Side-chain swaps in a nanobody against a DUF6894 domain-containing protein

The target is a DUF6894 domain-containing protein from the Rhizobium/Agrobacterium group.

Target sequence: MVKYFLNVDLKDGFIPDTEGLDFLNLERATAEVISGMRDIIVEHIQQGETLALRAISITDDAGHLISIVTLADAVNGFLPGIKVSGLG

Starting nanobody, numbered sequentially along the chain: QLQLVESGGGLVQPGGSLRLSCEASGFTVSTYVIYWYRQAPGKQRELVAFIDPDGSTGYADSVKGRFTISRDNAKNTVYLQMNSLRPEDTAIYYCAKIGLGYLIFRRYWGKGTPVTVSS

Computed backbone of the complex, before any changes:
């Protein structure tokens, strides 16, 4: 198990993850990040709200940057064969 | 409201079996990774098992071969089948989901179900 910190990078702000979460590996952490970003994207579209989210920064226990998952990464393959109402 | 409710814990002798249930409401279990954690007295909470949306599973080394995580999508429920139980498996067992709500990653925990393995 590896502890990663899932920090939220906003257009004009930053929300650090101070607790961290244990994952089997980076692939599992990245999957959770993508899932969470997709949920927020859908929620903001359905409510007509502006999305301030830019990326999620994955850091380790020592604070080293391991990966950045961008909004583009989260939407890639998000809609294969699926129609999502409310997309502009 | 997102809710996770664990059940099925109890007192069991070493070598015995229990099946824990985690019933979810407010979200669909098949679209998220669902985790089982446990916390023994005086110890940190530790990951036990997880199940992905695609049905892939993972286990902590200490429980591999003895525990099986599964999911019933019709009942919106995740199970942890615990076999060959040992005293060191004594803990409060929690199911959990991770989500990004209000631009903050949050852990959604159940209230836990206690498991005691004792002769």
């Amino acid at each position: 198990m590896v502890k990663y910190f899932l920090n939220v990078d906003l257009k004009d702000g930053f929300i650090p993850d101070t607790e961290g979460l244990d994952f089997l590996n980076l692939e599992r952490a990245t999957a959770e990040v993508i899932s969470g970003m997709r949920d927020i994207i859908v929620e903001h579209i359905q409510q007509g709200e502006t999305l301030a989210l830019r990326a999620i920064s994955i850091t380790d226990d020592a604070g080293h940057l391991i990966s950045i998952v961008t909004l583009a990464d989260a939407v890639n393959g998000f809609l294969p064969g699926i129609k999502v109402s409310g997309l502009g | 409201q997102l809710q996770l409710v664990e059940s099925g814990g109890g007192l069991v002798q070493p070598g015995g079996s229990l099946r824990l249930s985690c019933e979810a409401s407010g979200f669909t279990v098949s679209t998220y990774v669902i985790y089982w954690y446990r916390q023994a007295p005086g110890k940190q909470r530790e990951l036990v098992a997880f199940i992905d949306p695609d049905g892939s599973t993972g286990y902590a080394d200490s429980v591999k071969g003895r525990f099986t995580i599964s999911r019933d999508n019709a009942k919106n429920t995740v199970y942890l089948q615990m076999n060959s139980l040992r005293p060191e498996d004594t803990a409060i067992y929690y199911c959990a989901k991770i989500g990004l709500g209000y631009l903050i990653f949050r852990r959604y925990w159940g209230k836990g179900t206690p498991v005691t393995v004792s002769s």

All structures and effects on binding described here come from computation rather than measurement.

The first trial looks at R107Y, which is predicted to enhance binding. In the binder's CDR3, Arg107 forms a salt bridge with target Glu19 and rests against Leu21. Tyrosine gives up the bridge, keeps the Leu21 contact and hydrogen-bonds to the backbone of target Asp22. Its ring may suit the nonpolar leucine better. This variant becomes the current lead.

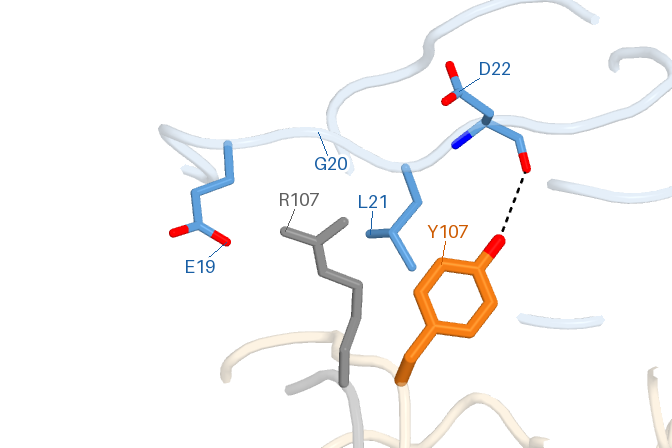
R107Y beside target Glu19, Gly20, Leu21 and Asp22, with the old side chain gray, the new one orange and target residues blue. Only one of the repeated predictions is pictured each time, with dashes for its possible hydrogen bonds; the text counts only contacts that most of the models share.

With I98G in place, predicted binding falls sharply. Ile98 of CDR3 lies against target Leu21, Phe23 and Glu32, whereas the glycine variant cannot be placed reliably on the target. Removing the side chain probably leaves a hydrophobic gap and loosens the loop. Ile98 stays.

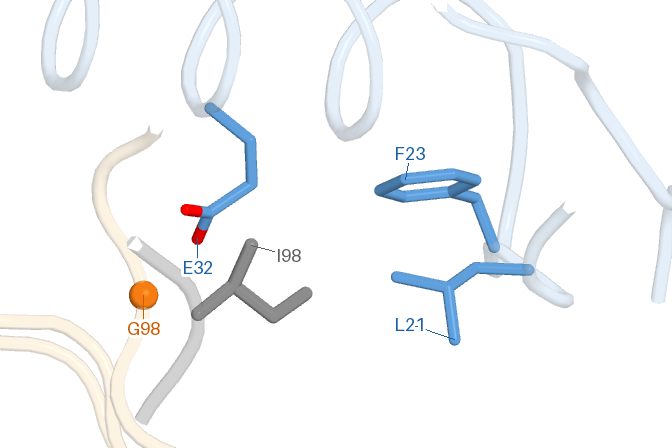
I98G with target Leu21, Phe23 and Glu32.

Checked in silico, F50D+R106W makes little difference. In CDR2, Asp50 preserves the contact that Phe50 makes with target Arg28 and adds a salt bridge. In CDR3, Arg106 only grazes target Leu21, and Trp106 finds no lasting partner. Contacts also appear elsewhere, including a hydrogen bond from binder Tyr37 to the target's Asp22 backbone, but bring no net benefit. Neither swap is kept.

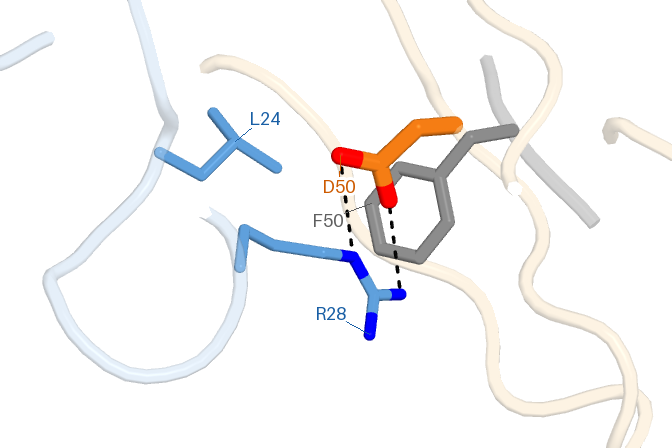
F50D with target Leu24 and Arg28.

Applied to the current lead, F105M is predicted to disfavor binding. Phe105 of CDR3 sits against a hydrophobic cluster of target Leu6, Val33 and Ile56. Methionine reaches Leu6 and Ile56 but misses the valine, suggesting that a flexible chain fills this site less well than a ring. Phe105 is retained.

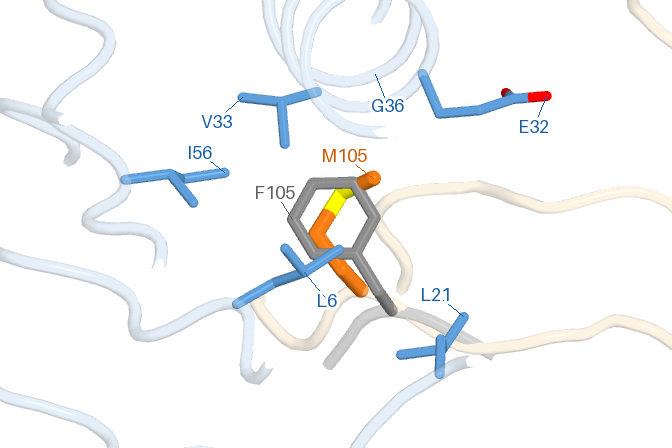
F105M with target Leu6, Leu21, Glu32, Val33, Gly36 and Ile56.

The computed outcome of D52S+L103I is a large loss of binding. In the current lead, Asp52 of CDR2 pairs with target Arg28, and Leu103 of CDR3 contacts target Leu10 and Ile15. The variant has no dependable bound arrangement and is dropped. Either the missing charge or the altered branching could be responsible.

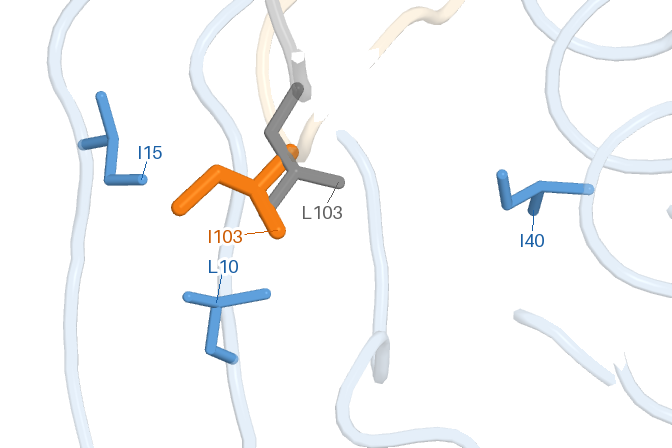
L103I with target Leu10, Ile15 and Ile40.

With Y32V+D52A, the binder is expected to hold the target less firmly. Tyr32 of CDR1 lies against target Asp39 and hydrogen-bonds to it, while the shorter valine makes no lasting contact. Ala52 merely brushes target Arg28 where aspartate forms a salt bridge. Each swap removes a polar interaction, so both may contribute, and neither is kept.

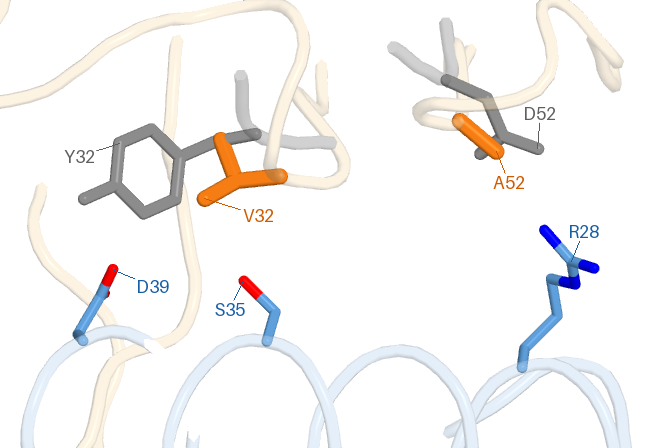
Y32V+D52A with target Arg28, Ser35 and Asp39.

For V33W+D52W, the prediction is greatly reduced binding. Binder Val33, in CDR1, ordinarily touches target Glu32, and Asp52 pairs with target Arg28. With two tryptophans, no convincing complex emerges. They may crowd this target helix as well as removing the charge pair. The current lead stands.

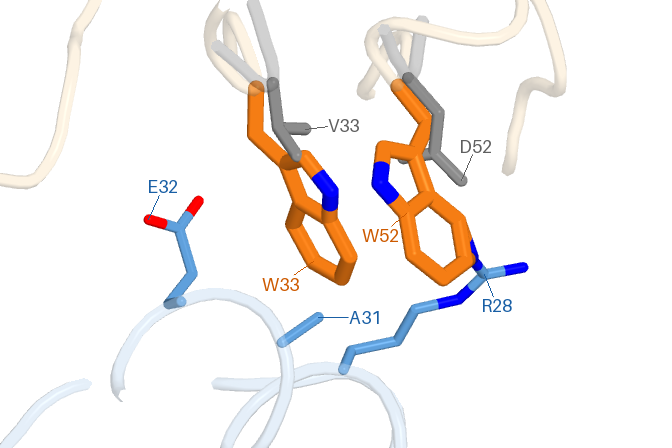
V33W+D52W with target Arg28, Ala31 and Glu32.

With Y32M+F105G in place, modelled binding drops steeply. Methionine lacks the hydroxyl that Tyr32 offers target Asp39, and glycine has nothing to set against target Leu6, Val33 and Ile56. The variant's placement is too uncertain to assign new contacts, and both swaps are discarded.

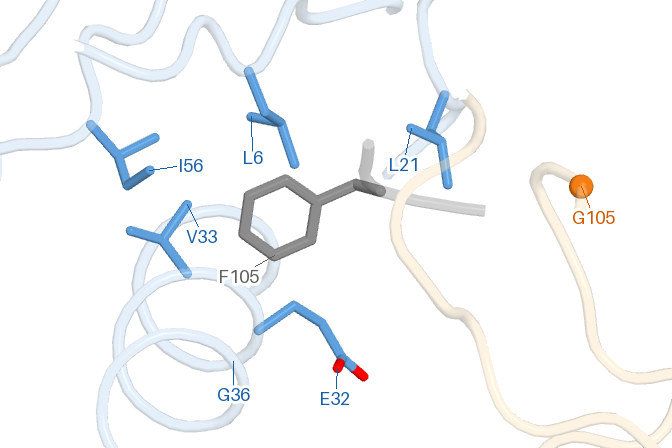
F105G, overlaid on the earlier design's pose, with target Leu6, Leu21, Glu32, Val33, Gly36 and Ile56.

Checked in silico, V33T+I104K looks like an improvement in binding. Ile104 of CDR3 has no steady partner, but lysine forms salt bridges with target Asp17 and Glu19. Thr33 exchanges valine's packing against target Glu32 for light contact with Arg28 and Glu32, and binder Phe105 now also meets target Gly36. The new charge pairs are a plausible cause, though this trial does not separate the swaps. Both enter the current lead.

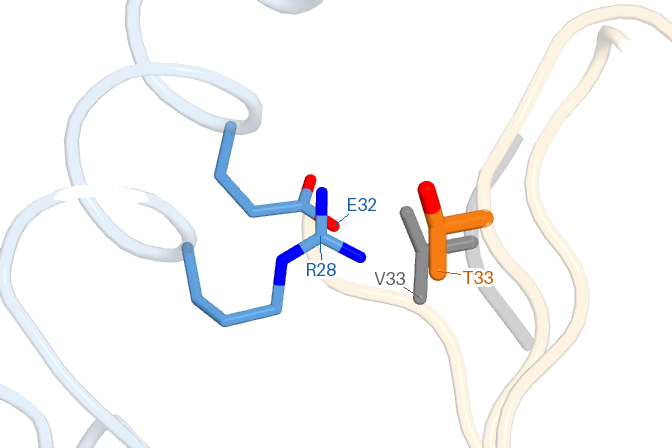
V33T with target Arg28 and Glu32.

Applied to the current lead, F105L+Y107M weakens predicted binding. Leu105 retains target Leu6 and Val33 but loses Gly36 and Ile56. Met107 only skims target Leu21 and lacks tyrosine's hydrogen bond to the Asp22 backbone. Binder Lys104 also loses its bridge to target Asp17. The two rings appear to fit this surface better and are retained.

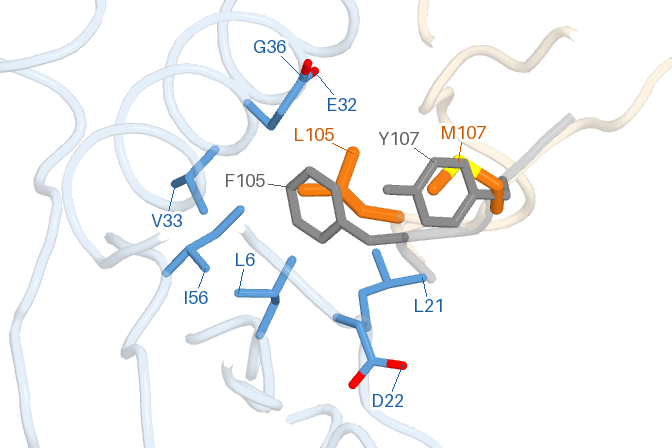
F105L+Y107M with target Leu6, Leu21, Asp22, Glu32, Val33, Gly36 and Ile56.

The predicted outcome of Y32Q+F50K is a severe loss of binding. The swaps replace the rings that meet target Asp39 and Arg28, respectively, and leave no trustworthy pose. Lys50 may be repelled by Arg28, which would fit the earlier tolerance of aspartate there, but losing Tyr32 could matter as much. The pair is dropped.

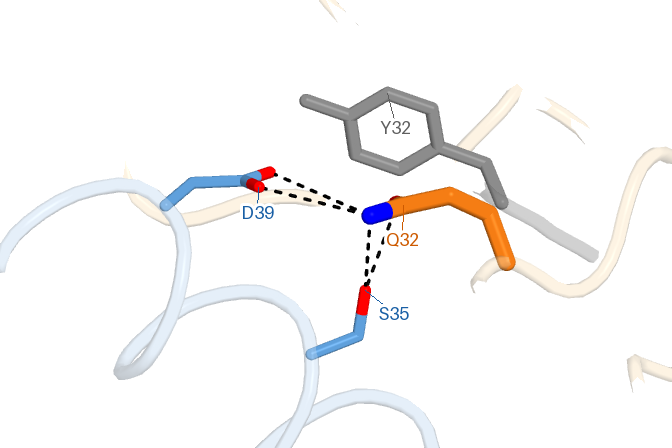
Y32Q with target Ser35 and Asp39.

With F105L+Y107G, the modelled binder holds the target far less firmly. Leu105 gives up phenylalanine's close packing and just grazes target Leu6 and Asp17, while Gly107 loses target Leu21 and Asp22. The binder shifts, bringing its Trp109 onto Leu21, and both Lys104 salt bridges break. A side chain at position 107 probably helps seat CDR3. Neither swap is kept.

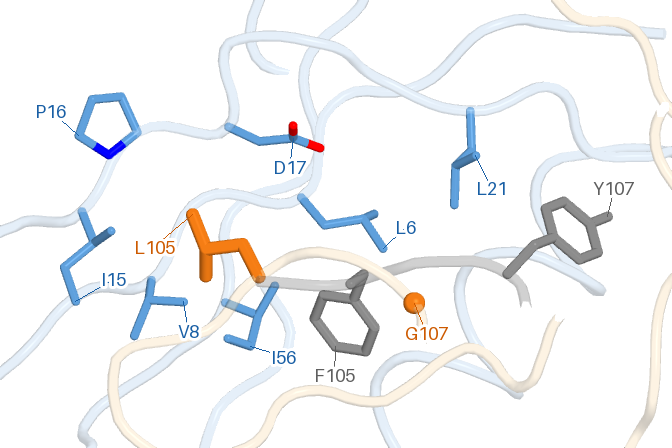
F105L+Y107G with target Leu6, Val8, Ile15, Pro16, Asp17, Leu21 and Ile56.

The next trial looks at K104S, which is predicted to reduce binding greatly. Short, neutral serine cannot replace the salt bridges to target Asp17 and Glu19, and only brushes Val8 and Ile15. The binder moves, and its Tyr107 hydrogen-bonds to target Asp17 instead of the Asp22 backbone. This single swap supports the value of a long, positive side chain beside the acidic patch, and Lys104 stays.

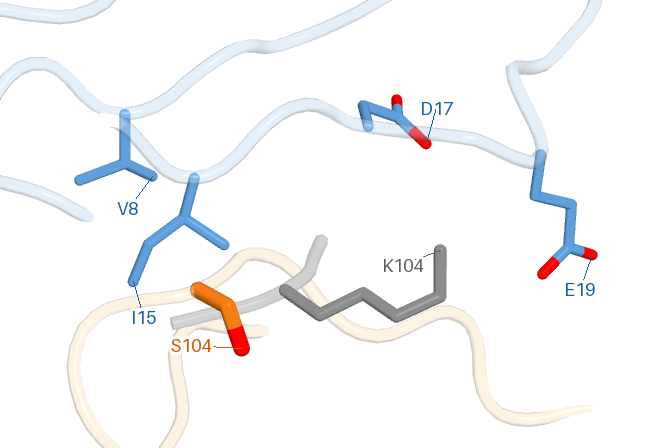
K104S with target Val8, Ile15, Asp17 and Glu19.

With F50L+L103E in place, predicted binding falls. Leu50 leaves target Arg28 for Met1, Phe23 and Leu24, and Glu103 keeps target Ile15 but loses Leu10. CDR1 contacts also change, with binder Tyr35 abandoning target Glu32 for the Asp22 backbone. The cost may come from this rearrangement or from putting a charge on a nonpolar patch. The current lead is unchanged.

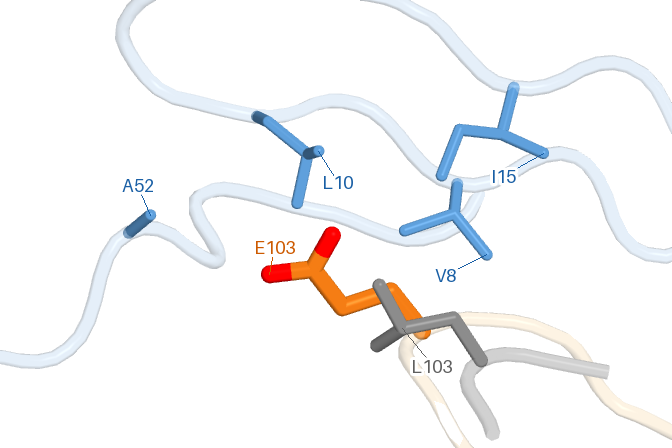
L103E with target Val8, Leu10, Ile15 and Ala52.

Checked in silico, F105L alone looks like a major setback for binding. Leucine again keeps target Leu6 and Val33 while losing Gly36 and Ile56, and binder Lys104 parts from target Asp17. Leucine seems too small for the site, so Phe105 stays. The contacts do not explain why the loss is larger here than alongside Y107M.

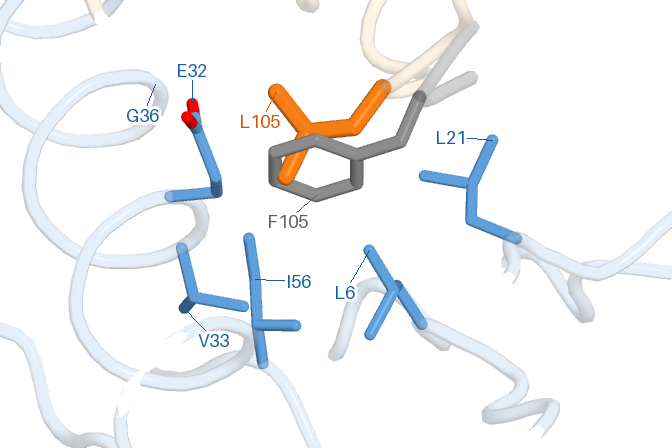
F105L with target Leu6, Leu21, Glu32, Val33, Gly36 and Ile56.

Applied to the current lead, G58E+Y102D is predicted to favor binding. Neither position 58 in CDR2 nor position 102 in CDR3 makes a lasting target contact before or after the change. Both swaps add negative charge, but the contacts leave the gain unexplained. The pair is carried forward.

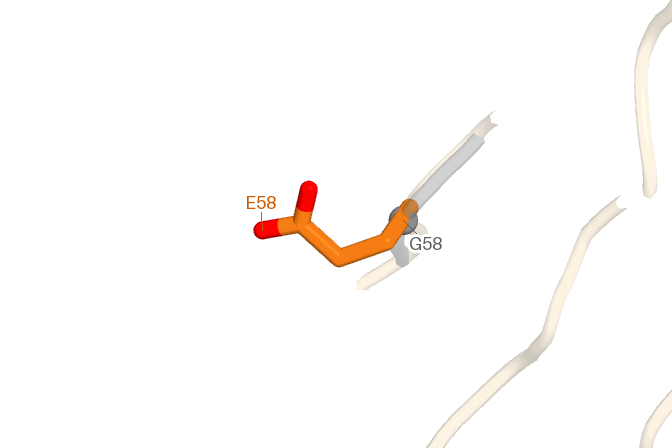
G58E, with no target residue near enough to be drawn.

The computed outcome of Y35F+L103D is a large loss of binding. Tyr35 of CDR1 presses against target Glu32 and hydrogen-bonds to it, whereas phenylalanine, lacking the hydroxyl, hardly reaches it. Asp103 keeps target Ile15 but loses Leu10, as glutamate does. A new hydrogen bond from binder Thr33 to Glu32 apparently cannot compensate. Either swap could account for the loss, and both are discarded.

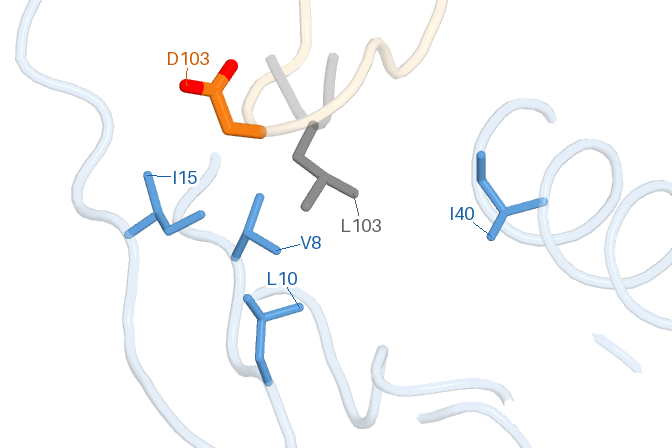
L103D with target Val8, Leu10, Ile15 and Ile40.

With S56D+R106S, the binder is expected to hold the target more firmly. Position 56 in CDR2 has no steady partner as serine or aspartate, and Ser106 grazes target Leu21 much as arginine does. Binder Glu58 now rests on target Leu24, while Tyr107 loses its hydrogen bond to the target's Asp22 backbone. These changes do not clearly explain the gain. Both swaps join the current lead.

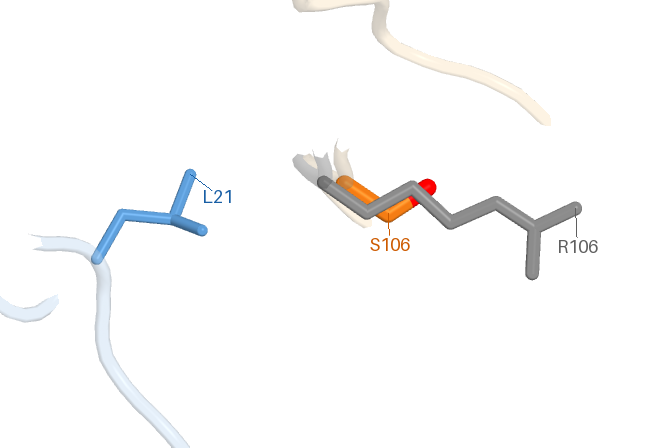
R106S with target Leu21.

The best design overall carries V33T+S56D+G58E+Y102D+I104K+R106S+R107Y. It is predicted to bind far better than the starting nanobody, and its interface is modelled with confidence.

Final sequence: QLQLVESGGGLVQPGGSLRLSCEASGFTVSTYTIYWYRQAPGKQRELVAFIDPDGDTEYADSVKGRFTISRDNAKNTVYLQMNSLRPEDTAIYYCAKIGLGDLKFSYYWGKGTPVTVSS

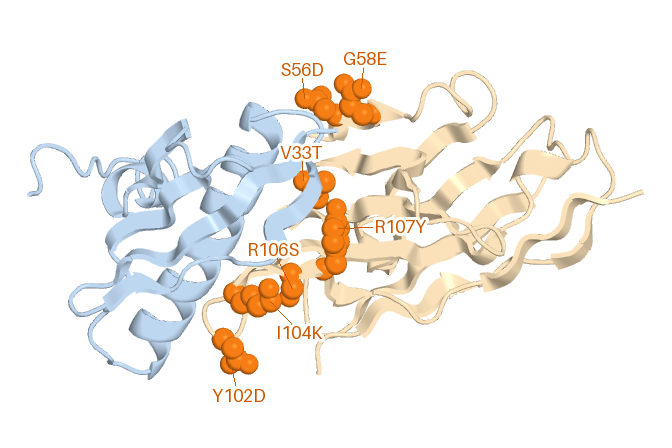
The whole final complex, with the target pale blue, the binder pale orange and side chains that differ from the start as orange spheres.

The predictions favor a binder whose CDR3 presents a hydrophobic face: Ile98 against target Leu21 and Phe23, Leu103 against Leu10 and Ile15, and the ring of Phe105 against Leu6, Val33 and Ile56. Binder Leu100, never varied, covers target Gly36 and Ile40. They also favor a positive Lys104 by target Glu19 and an aromatic Tyr107 on target Leu21. In CDR1 and CDR2, the preferred design keeps the hydrogen-bonding Tyr32 and Tyr35 at target Asp39 and Glu32, and meets target Arg28 with an acidic Asp52, a hydrogen bond from Thr33 and the ring of Phe50, although these positions are tested only in paired swaps. Acidic residues at binder positions 56, 58 and 102 and serine at 106 also come from favorable pairs, without a clear structural reason.

The clearest changes to avoid are glycine at binder position 98, serine at 104, and methionine or leucine at 105. With less certainty, the predictions also argue against acids at 103, lysine at 50, bulky residues at 33 and 52, and giving up Asp52 or the tyrosines at 32, 35 and 107.